Designing a minibinder for an HTH tetR-type domain-containing protein

The target is an HTH tetR-type domain-containing protein from unclassified Acidobacteriota.

Target sequence: MEAALEATRTALVHHDDSVPGRLMTSAIALFARKGYAATTVREIVEAAGVTKPVLYYHFGSKEGIFLAMMGEALREFEATATGALGTRGSAEERILRFFDSMFALMLEHLDVMRVLEAIYYGPPQGAPFFDFEVIHKRFIEILGRLIREGVESGEFRPGDPDDLTWAILGPFEVVRGMSFSHPEMDFGRDTLARLLKVVFEGLRAAHEKELVQ

Starting binder sequence: DEFKKKKDLIKKVLSELSKEMPPEDRKKIEEFLKEIEKMDSDFELMLAASDYDGDILIVIMQVLKLVLNSPGELDFEEILKKAKERLKKILKR

A model of the two together, with the target as the first chain:
């Protein structure tokens, strides 16, 4: 755990010294700090220590570097989700690992998350189109699959899969929101795990009593 | 089957656009077109596109946007015209 956290922290500070890496890091930081619309190509290249033609060669434009940022986020989401799905265990264990992995990914890329929140939940910034709904659909698909498996196996009590999905999603959204709005309160992966266990205890309790009767 | 029709249109439009690109970029478009042959969802197309960068990423993403978000009957010449117009505006620096 500590070694992995230090590697993550080091990667965020100096994770890629290549020219495209420095450009991406600079763009993400500027987009997060002052917004997409207010950030210029000149500011990005100056922060990265290169020239405008270098940015145009690697990314094509400010729009291109934003799309590359979103593409990297998409790739990391899928890799993390696939890794969590490939594990074995009960539906509850797999859902816990899935959410823990997603929360860890979010913490690893806080600046990217700030850009995403500003663009998709705030006022228009003129950012290029990236269909964020495909990520949401994939996330819900994965969670819904795990929930249906738990219901079909008898691990979870019967219920509307959509209601069960929202009940399990709630703690994740609360902890995510609190992490951003109240960083001083140390809301993190442990809090998420505890809240999810409360929900799962509710899902299992009636099942155990029925079996004893 | 509507996804297959959209995918075929994406391939046709990207192939035509690639003719105006440098040979090395044209080869990258051809690689993308081959890679997506077995793909069956918008998510997979977006994920495959995300492995590219620069002008290639911009070209691929604009065509995906125009075709995948089109609600009605798809016209190759109309989509190609819109793609060329958007790319000219985007690539002006």
């Amino acid at each position: 755990m500590e070694a992995a956290l230090e590697a993550t922290r080091t990667a965020l500070v100096h994770h890629d010294d290549s020219v495209p890496g420095r450009l991406m890091t600079s763009a993400i930081a500027l987009f997060a700090r002052k917004g997409y619309a207010a950030t210029t190509v000149r500011e990005i290249v100056e922060a990265a220590g290169v020239t405008k033609p270098v940015l145009y060669y690697h990314f094509g434009s400010k729009e291109g570097i934003f799309l590359a940022m979103m593409g990297e986020a998409l790739r990391e989401f899928e890799a993390t989700a696939t890794g969590a799905l490939g594990t074995r265990g009960s539906a509850e264990e797999r859902i816990l690992r899935f959410f823990d992995s997603m929360f860890a990914l979010m913490l690893e890329h806080l600046d990217v998350m700030r850009v995403l929140e500003a663009i998709y939940y705030g006022p228009p910034q003129g950012a290029p189109f990236f269909d964020f709904e495909v990520i949401h659909k994939r996330f819900i698909e994965i969670l819904g699959r795990l929930i249906r498996e738990g219901v079909e196996s008898g691990e979870f009590r019967p219920g509307d899969p959509d209601d069960l999905t929202w009940a399990i999603l709630g703690p994740f959204e609360v902890v995510r929101g609190m992490s951003f709005s109240h960083p001083e309160m140390d809301f993190g992966r442990d809090t998420l795990a505890r809240l999810l266990k409360v929900v799962f205890e509710g899902l299992r309790a009636a099942h155990e009593k029925e079996l004893v009767q | 089957d509507e996804f297959k029709k959209k995918k075929d249109l994406i391939k046709k439009v990207l192939s035509e656009l690639s003719k105006e690109m440098p040979p090395e970029d044209r080869k990258k478009i051809e690689e993308f077109l081959k890679e997506i042959e077995k793909m069956d969802s918008d998510f997979e197309l977006m994920l495959a596109a995300s492995d590219y960068d620069g002008d290639i990423l911009i070209v691929i993403m604009q065509v995906l946007k125009l075709v995948l978000n089109s609600p009605g009957e798809l016209d190759f010449e109309e989509i190609l015209k819109k793609a060329k117009e958007r790319l000219k505006k985007i690539l002006k620096r």

All structures and outcomes here are model predictions, and experiments might show something different.

Round 1. Problem: Leu57, in the binder's fourth helix, rests against target Leu67 and Ala68. What does L57Y do to the starting design? Solution: It is predicted to impair binding, so the start remains the working design. The model cannot place the variant reliably. Tyrosine's long, rigid ring and polar tip may be a poor match for this small hydrophobic patch.

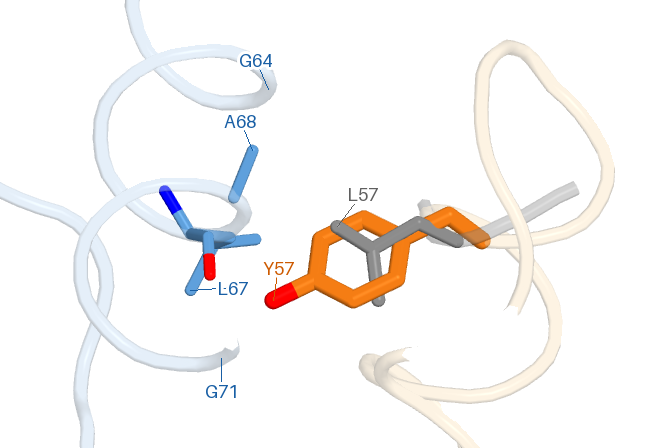
L57Y near target Gly64, Leu67, Ala68 and Gly71, with the old side chain gray, the new one orange and target residues blue. Each close-up shows one of several predicted models, with close polar atoms joined by dashes; the text goes by what most predictions agree on, which may be fewer bonds.

Round 2. Problem: In the binder's third helix, Phe43 touches target Leu74, Phe77, Glu78, Val134 and Arg138, and Met46 touches Phe130. The binder's terminal Arg93 meets target Tyr56 and hydrogen-bonds to the Gly60 backbone. How do F43M, M46F and R93D fare together? Solution: They are predicted to be neutral and are not kept. Met43 retains the phenylalanine's partners except Glu78, while Phe46 shifts to Phe129, Asp131 and Val134. Asp93 has no lasting partner, and binder Ile58 loses Gly60. Flexible, hydrophobic methionine may stand in for the ring, though gains and losses could also be cancelling.

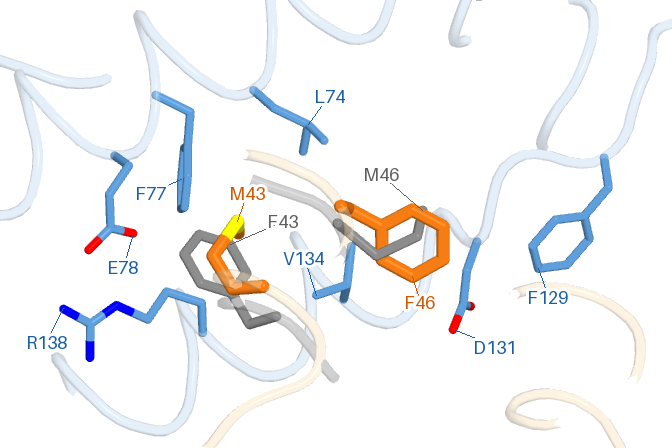
F43M and M46F with target Leu74, Phe77, Glu78, Phe129, Asp131, Val134 and Arg138.

Round 3. Problem: Binder Leu47, a helical turn beyond Phe43, lies against target Leu74, Arg75 and Glu78. What follows from L47W? Solution: The variant is less likely to bind, by the model, and is set aside. No dependable bound arrangement emerges. Tryptophan is also hydrophobic, but its double ring may be too bulky to lie against the target helix as leucine does.

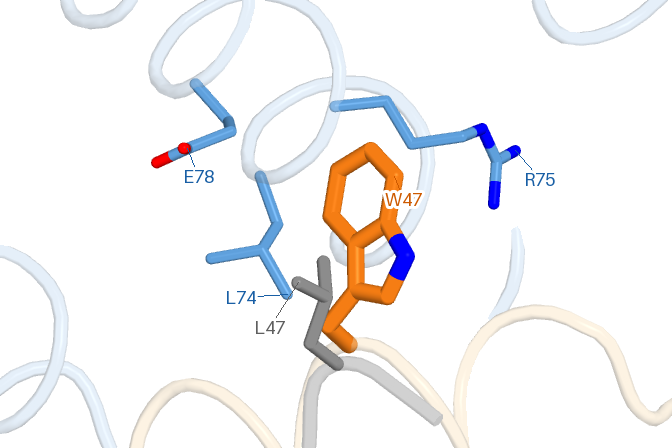
L47W beside target Leu74, Arg75 and Glu78.

Round 4. Problem: Ser50, in the binder's third helix, touches target Gly71 and Arg75, hydrogen-bonding to the arginine through both side chain and backbone. What is the effect of S50G? Solution: It brings a predicted loss and is dropped. The variant's placement is uncertain. Glycine lacks the hydroxyl and tends to loosen helices, and either could account for the result.

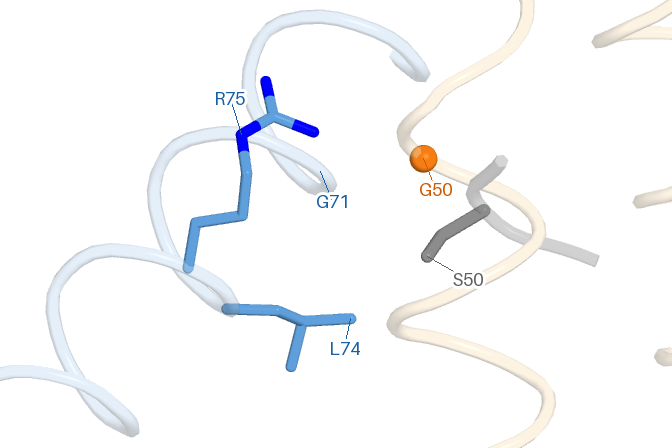
S50G beside target Gly71, Leu74 and Arg75.

Round 5. Problem: Binder Phe43, Met46 and Leu47 together cover the target surface around Leu74, Glu78, Phe130 and Val134. How does the combination F43V, M46R and L47K compare? Solution: It is predicted to be deleterious, and the working design stands. The model finds no convincing fit. Shrinking one hydrophobic side chain and putting charges on its neighbors probably spoils a largely nonpolar face, but the substitutions cannot be judged separately here.

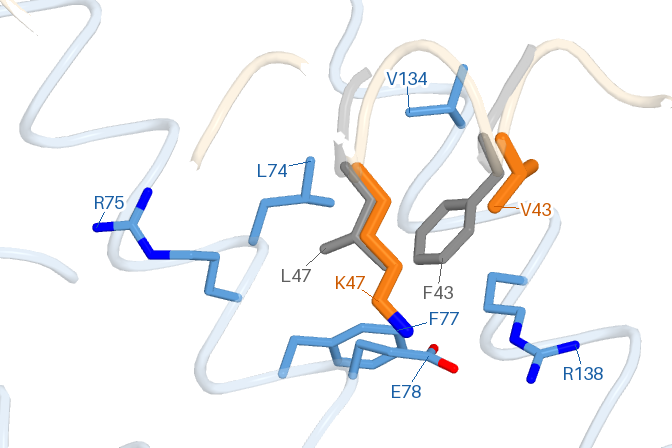
F43V and L47K, overlaid on the earlier design's pose, with target Leu74, Arg75, Phe77, Glu78, Val134 and Arg138.

Round 6. Problem: Gln62, in the binder's fourth helix, has no consistent contact with the target. What comes of Q62N? Solution: A large predicted gain makes this variant the working design. Asn62 hydrogen-bonds to target Glu63. Asparagine carries the same amide on a shorter, less mobile arm, which may hold it in a better position to meet the carboxylate.

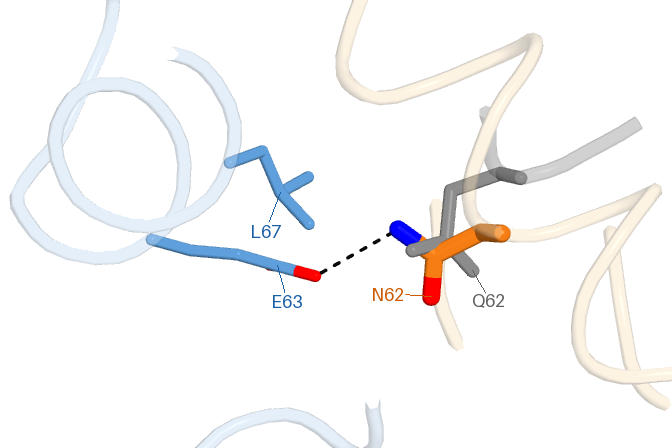
Q62N with target Glu63 and Leu67.

Round 7. Problem: Binder Phe43 now touches target Ile135 as well as its earlier partners. The binder's loop residue Asp53 has no regular partner, and its Ile58 sits against target Gly64. What do F43K, D53N and I58Y do together? Solution: They are predicted to impair binding severely and are discarded. No reliable complex is obtained. Lysine could bring an unwelcome charge near Arg138 and the hydrophobic residues around it, and tyrosine could crowd the helix at Gly64, but neither explanation is tested alone.

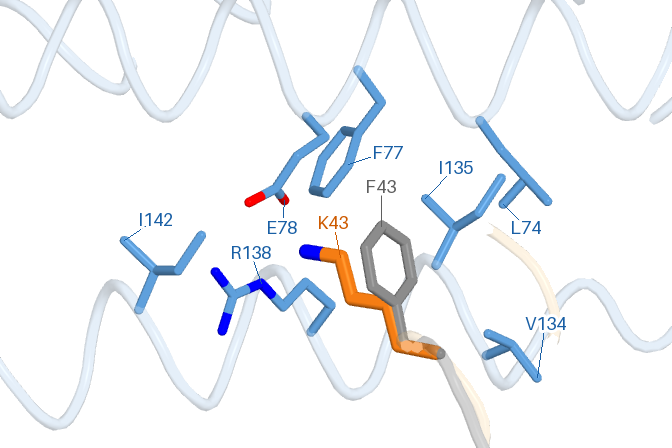
F43K, overlaid on the earlier design's pose, with target Leu74, Phe77, Glu78, Val134, Ile135, Arg138 and Ile142.

Round 8. Problem: Binder Phe43 spans target Leu74, Phe77 and Glu78 on one side and Val134, Ile135 and Arg138 on the other. What does F43V do by itself? Solution: By the model, the variant is far less likely to bind, so Phe43 stays. Val43 reaches only Val134 and Arg138, and seems too short to bridge the target's helices. Elsewhere, binder Asp51 forms a salt bridge with target Arg75, binder Arg86 forms one with Glu63, and binder Ile90 also touches Glu63. These additions apparently cannot make up for the ring.

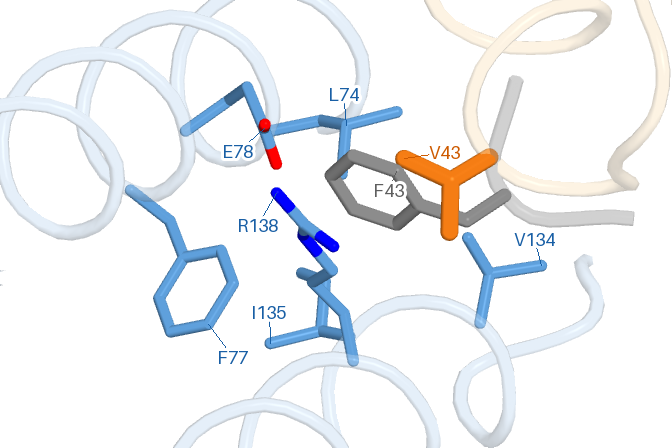
F43V with target Leu74, Phe77, Glu78, Val134, Ile135 and Arg138.

Round 9. Problem: Binder Phe43 occupies the site between target Leu74 and Val134, binder Asn62 hydrogen-bonds to Glu63, and binder Lys65 leans on Phe129. How do F43L, N62F and K65F fare? Solution: The result is a large predicted loss, and none is carried forward. The variant has no well-defined position on the target. Phenylalanine cannot replace the asparagine's hydrogen bond and leucine has less reach than the old ring, though the share of each substitution is unknown.

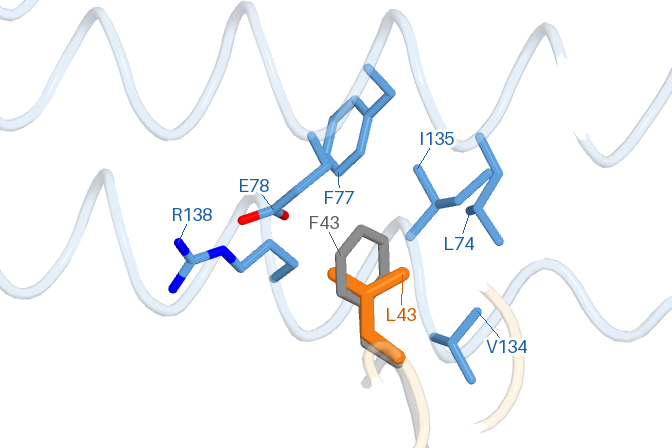
F43L with target Leu74, Phe77, Glu78, Val134, Ile135 and Arg138.

Round 10. Problem: Asp42, in the binder's third helix, only grazes target Val134. What is the effect of D42N? Solution: It is predicted to be deleterious and is not adopted. Asn42 grazes Val134 in the same way. Binder Arg86 gains a salt bridge with target Glu63, and binder Arg93 touches Tyr56 and hydrogen-bonds to the Gly60 backbone. These contacts do not explain the loss.

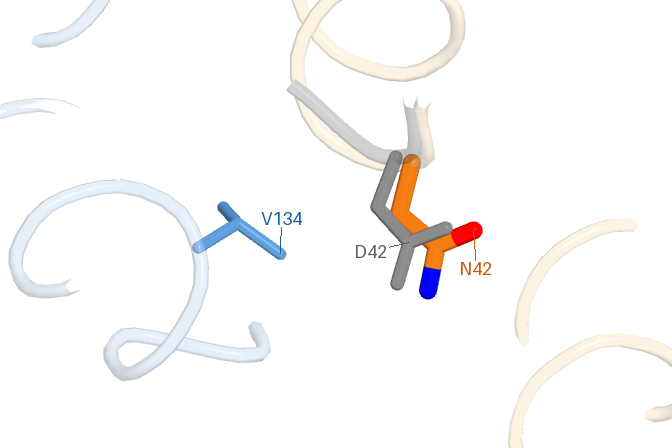
D42N beside target Val134.

Round 11. Problem: The ring of binder Phe43 lies among target Leu74, Phe77, Val134, Ile135 and Arg138, with Glu78 alongside. What happens with F43Y? Solution: It is predicted to improve binding and joins Q62N in the working design. Tyr43 keeps those partners except Ile135 and adds a hydrogen bond to Glu78. Binder Met46 also gains target Asp131, Met61 gains Phe130, and Ile90 gains Glu63. Tyrosine probably suits the site because its ring covers the hydrophobic part while its hydroxyl serves the acidic edge.

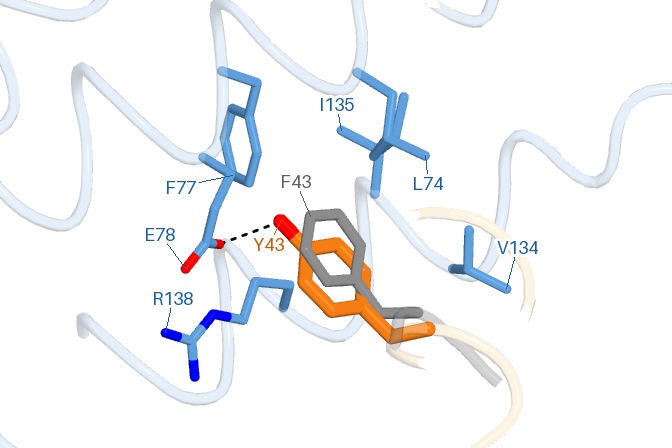
F43Y with target Leu74, Phe77, Glu78, Val134, Ile135 and Arg138.

Round 12. Problem: Binder Tyr43 fills its site and hydrogen-bonds to target Glu78. Arg86, in the binder's fifth helix, forms a salt bridge with target Glu63, while binder Arg93 touches Tyr56 and Gly60 and bonds to the latter's backbone. What do Y43E, R86K and R93I do? Solution: The set is predicted to be strongly deleterious and is rejected. The model settles on no trustworthy arrangement. Trading the ring for a negative charge next to Glu78 is a plausible cause, although losing either arginine could contribute.

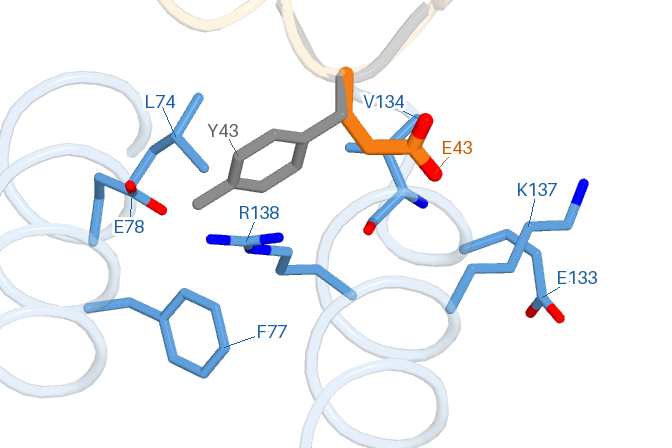
Y43E, overlaid on the earlier design's pose, with target Leu74, Phe77, Glu78, Glu133, Val134, Lys137 and Arg138.

Round 13. Problem: Lys65, in the binder's fourth helix, rests on Phe129 in a target loop. How does K65R compare? Solution: Predicted binding is essentially unchanged, and lysine is retained. Arg65 rests on the same ring. Both side chains are long and positively charged, so they probably do much the same job.

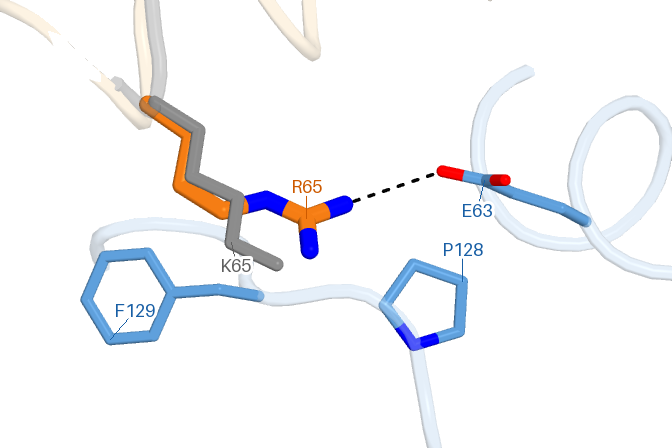
K65R with target Glu63, Pro128 and Phe129.

Round 14. Problem: Binder Leu68, farther along that helix, makes no sustained contact with the target. What follows from L68K? Solution: It is predicted to be neutral, leaving the working design as it is. Lys68 touches target Phe129 and forms a salt bridge with Asp131, while binder Ile58 gains Glu63 and Met61 gains Phe129. However, binder Leu57 loses Ala68, Ile58 loses Gly60, and Asn62 loses its hydrogen bond to Glu63. The new interactions may simply offset the lost ones.

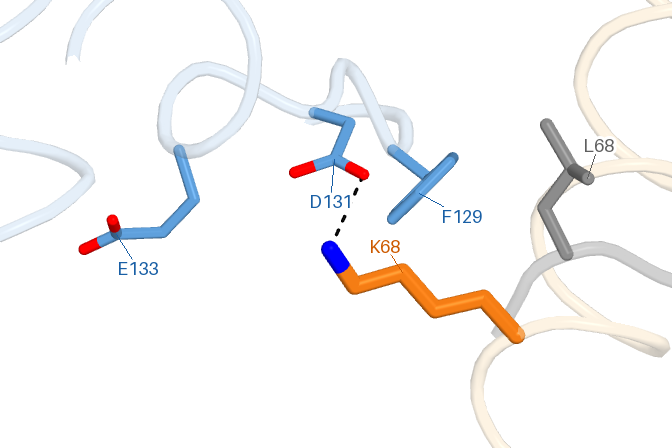
L68K with target Phe129, Asp131 and Glu133.

Round 15. Problem: Binder Asn62 hydrogen-bonds to target Glu63. What does N62Q do now that Tyr43 is in place? Solution: Restoring glutamine is predicted to impair binding, so Asn62 stays. Gln62 again finds no lasting partner. Together with round 6, this suggests that the length of the side chain matters, since an amide alone is not enough.

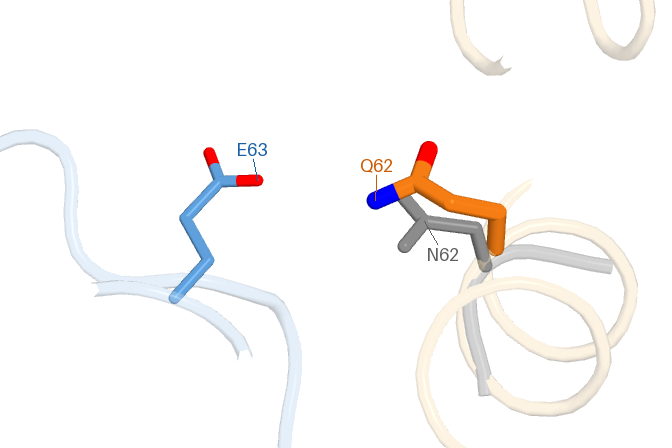
N62Q beside target Glu63.

Round 16. Problem: Asp51, in the binder's third helix, only brushes target Arg75, while binder Leu68 and Leu91, in the fourth and fifth helices, have no steady partners. How do D51Y, L68K and L91F fare together? Solution: The variant is more likely to bind, by the model, and becomes the working design. Tyr51 lies against Arg75, Lys68 forms a salt bridge with target Asp131, and Phe91 makes no regular contact. Binder Asp42 settles against Val134, while binder Arg93 lets go of Tyr56 and Gly60. Aromatic rings pair well with arginine, which may help here. L68K alone was neutral, so the other substitutions probably contribute, but neither is isolated.

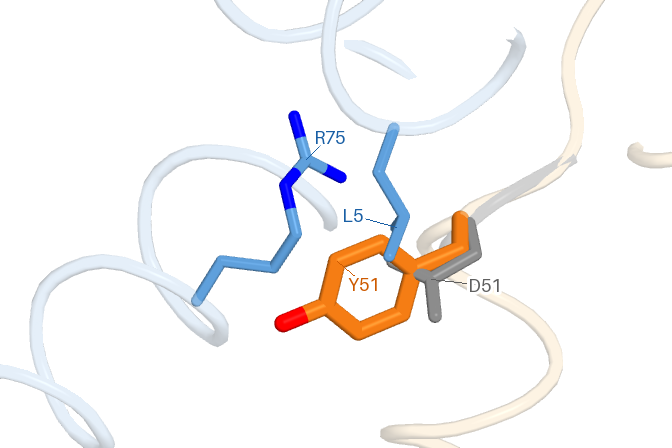
D51Y with target Leu5 and Arg75.

The best design overall carries F43Y, D51Y, Q62N, L68K and L91F. It is far more likely to bind than the start, by the model, and its interface is predicted with confidence.

Final binder sequence: DEFKKKKDLIKKVLSELSKEMPPEDRKKIEEFLKEIEKMDSDYELMLAASYYDGDILIVIMNVLKLVKNSPGELDFEEILKKAKERLKKIFKR

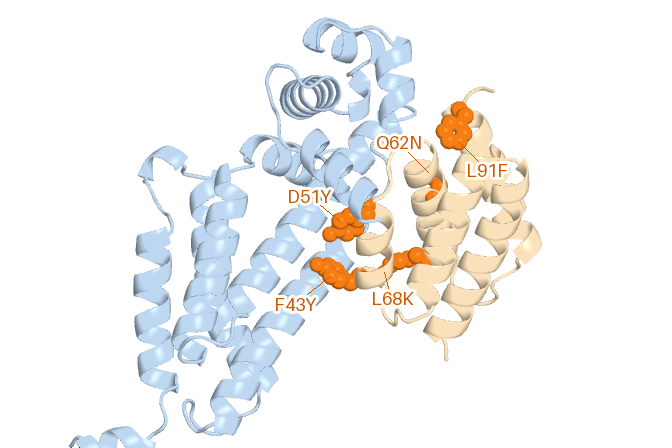
The whole final complex, with the target pale blue, the binder pale orange and side chains that differ from the start as orange spheres.

The predictions favor a binder whose third and fourth helices present a hydrophobic face edged with well-placed polar groups. Binder position 43 needs a side chain long enough to span from target Leu74 and Phe77 to Val134 and Arg138. Tyrosine does best, probably through its bond to Glu78, and methionine is tolerated in one combination. At binder position 62, the model prefers asparagine to glutamine for meeting target Glu63.

Around these, the predictions favor keeping binder Leu47 against target Leu74, Leu57 against Leu67 and Ala68, and Ser50 beside Gly71 and Arg75, along with Asp42 for reasons that remain unclear. Binder Met46, Ile58 and Met61 complete the hydrophobic face, and Arg86 and Ile90 meet Glu63, though none is tested alone. Lysine and arginine serve equally at position 65, against target Phe129. Tyr51, Lys68 and Phe91 are favored only as a group.

The predictions argue against valine at binder position 43, tryptophan at 47, tyrosine at 57, glycine at 50 and asparagine at 42. Charges at 43, 46 or 47 also look unfavorable, although they appear only alongside other substitutions.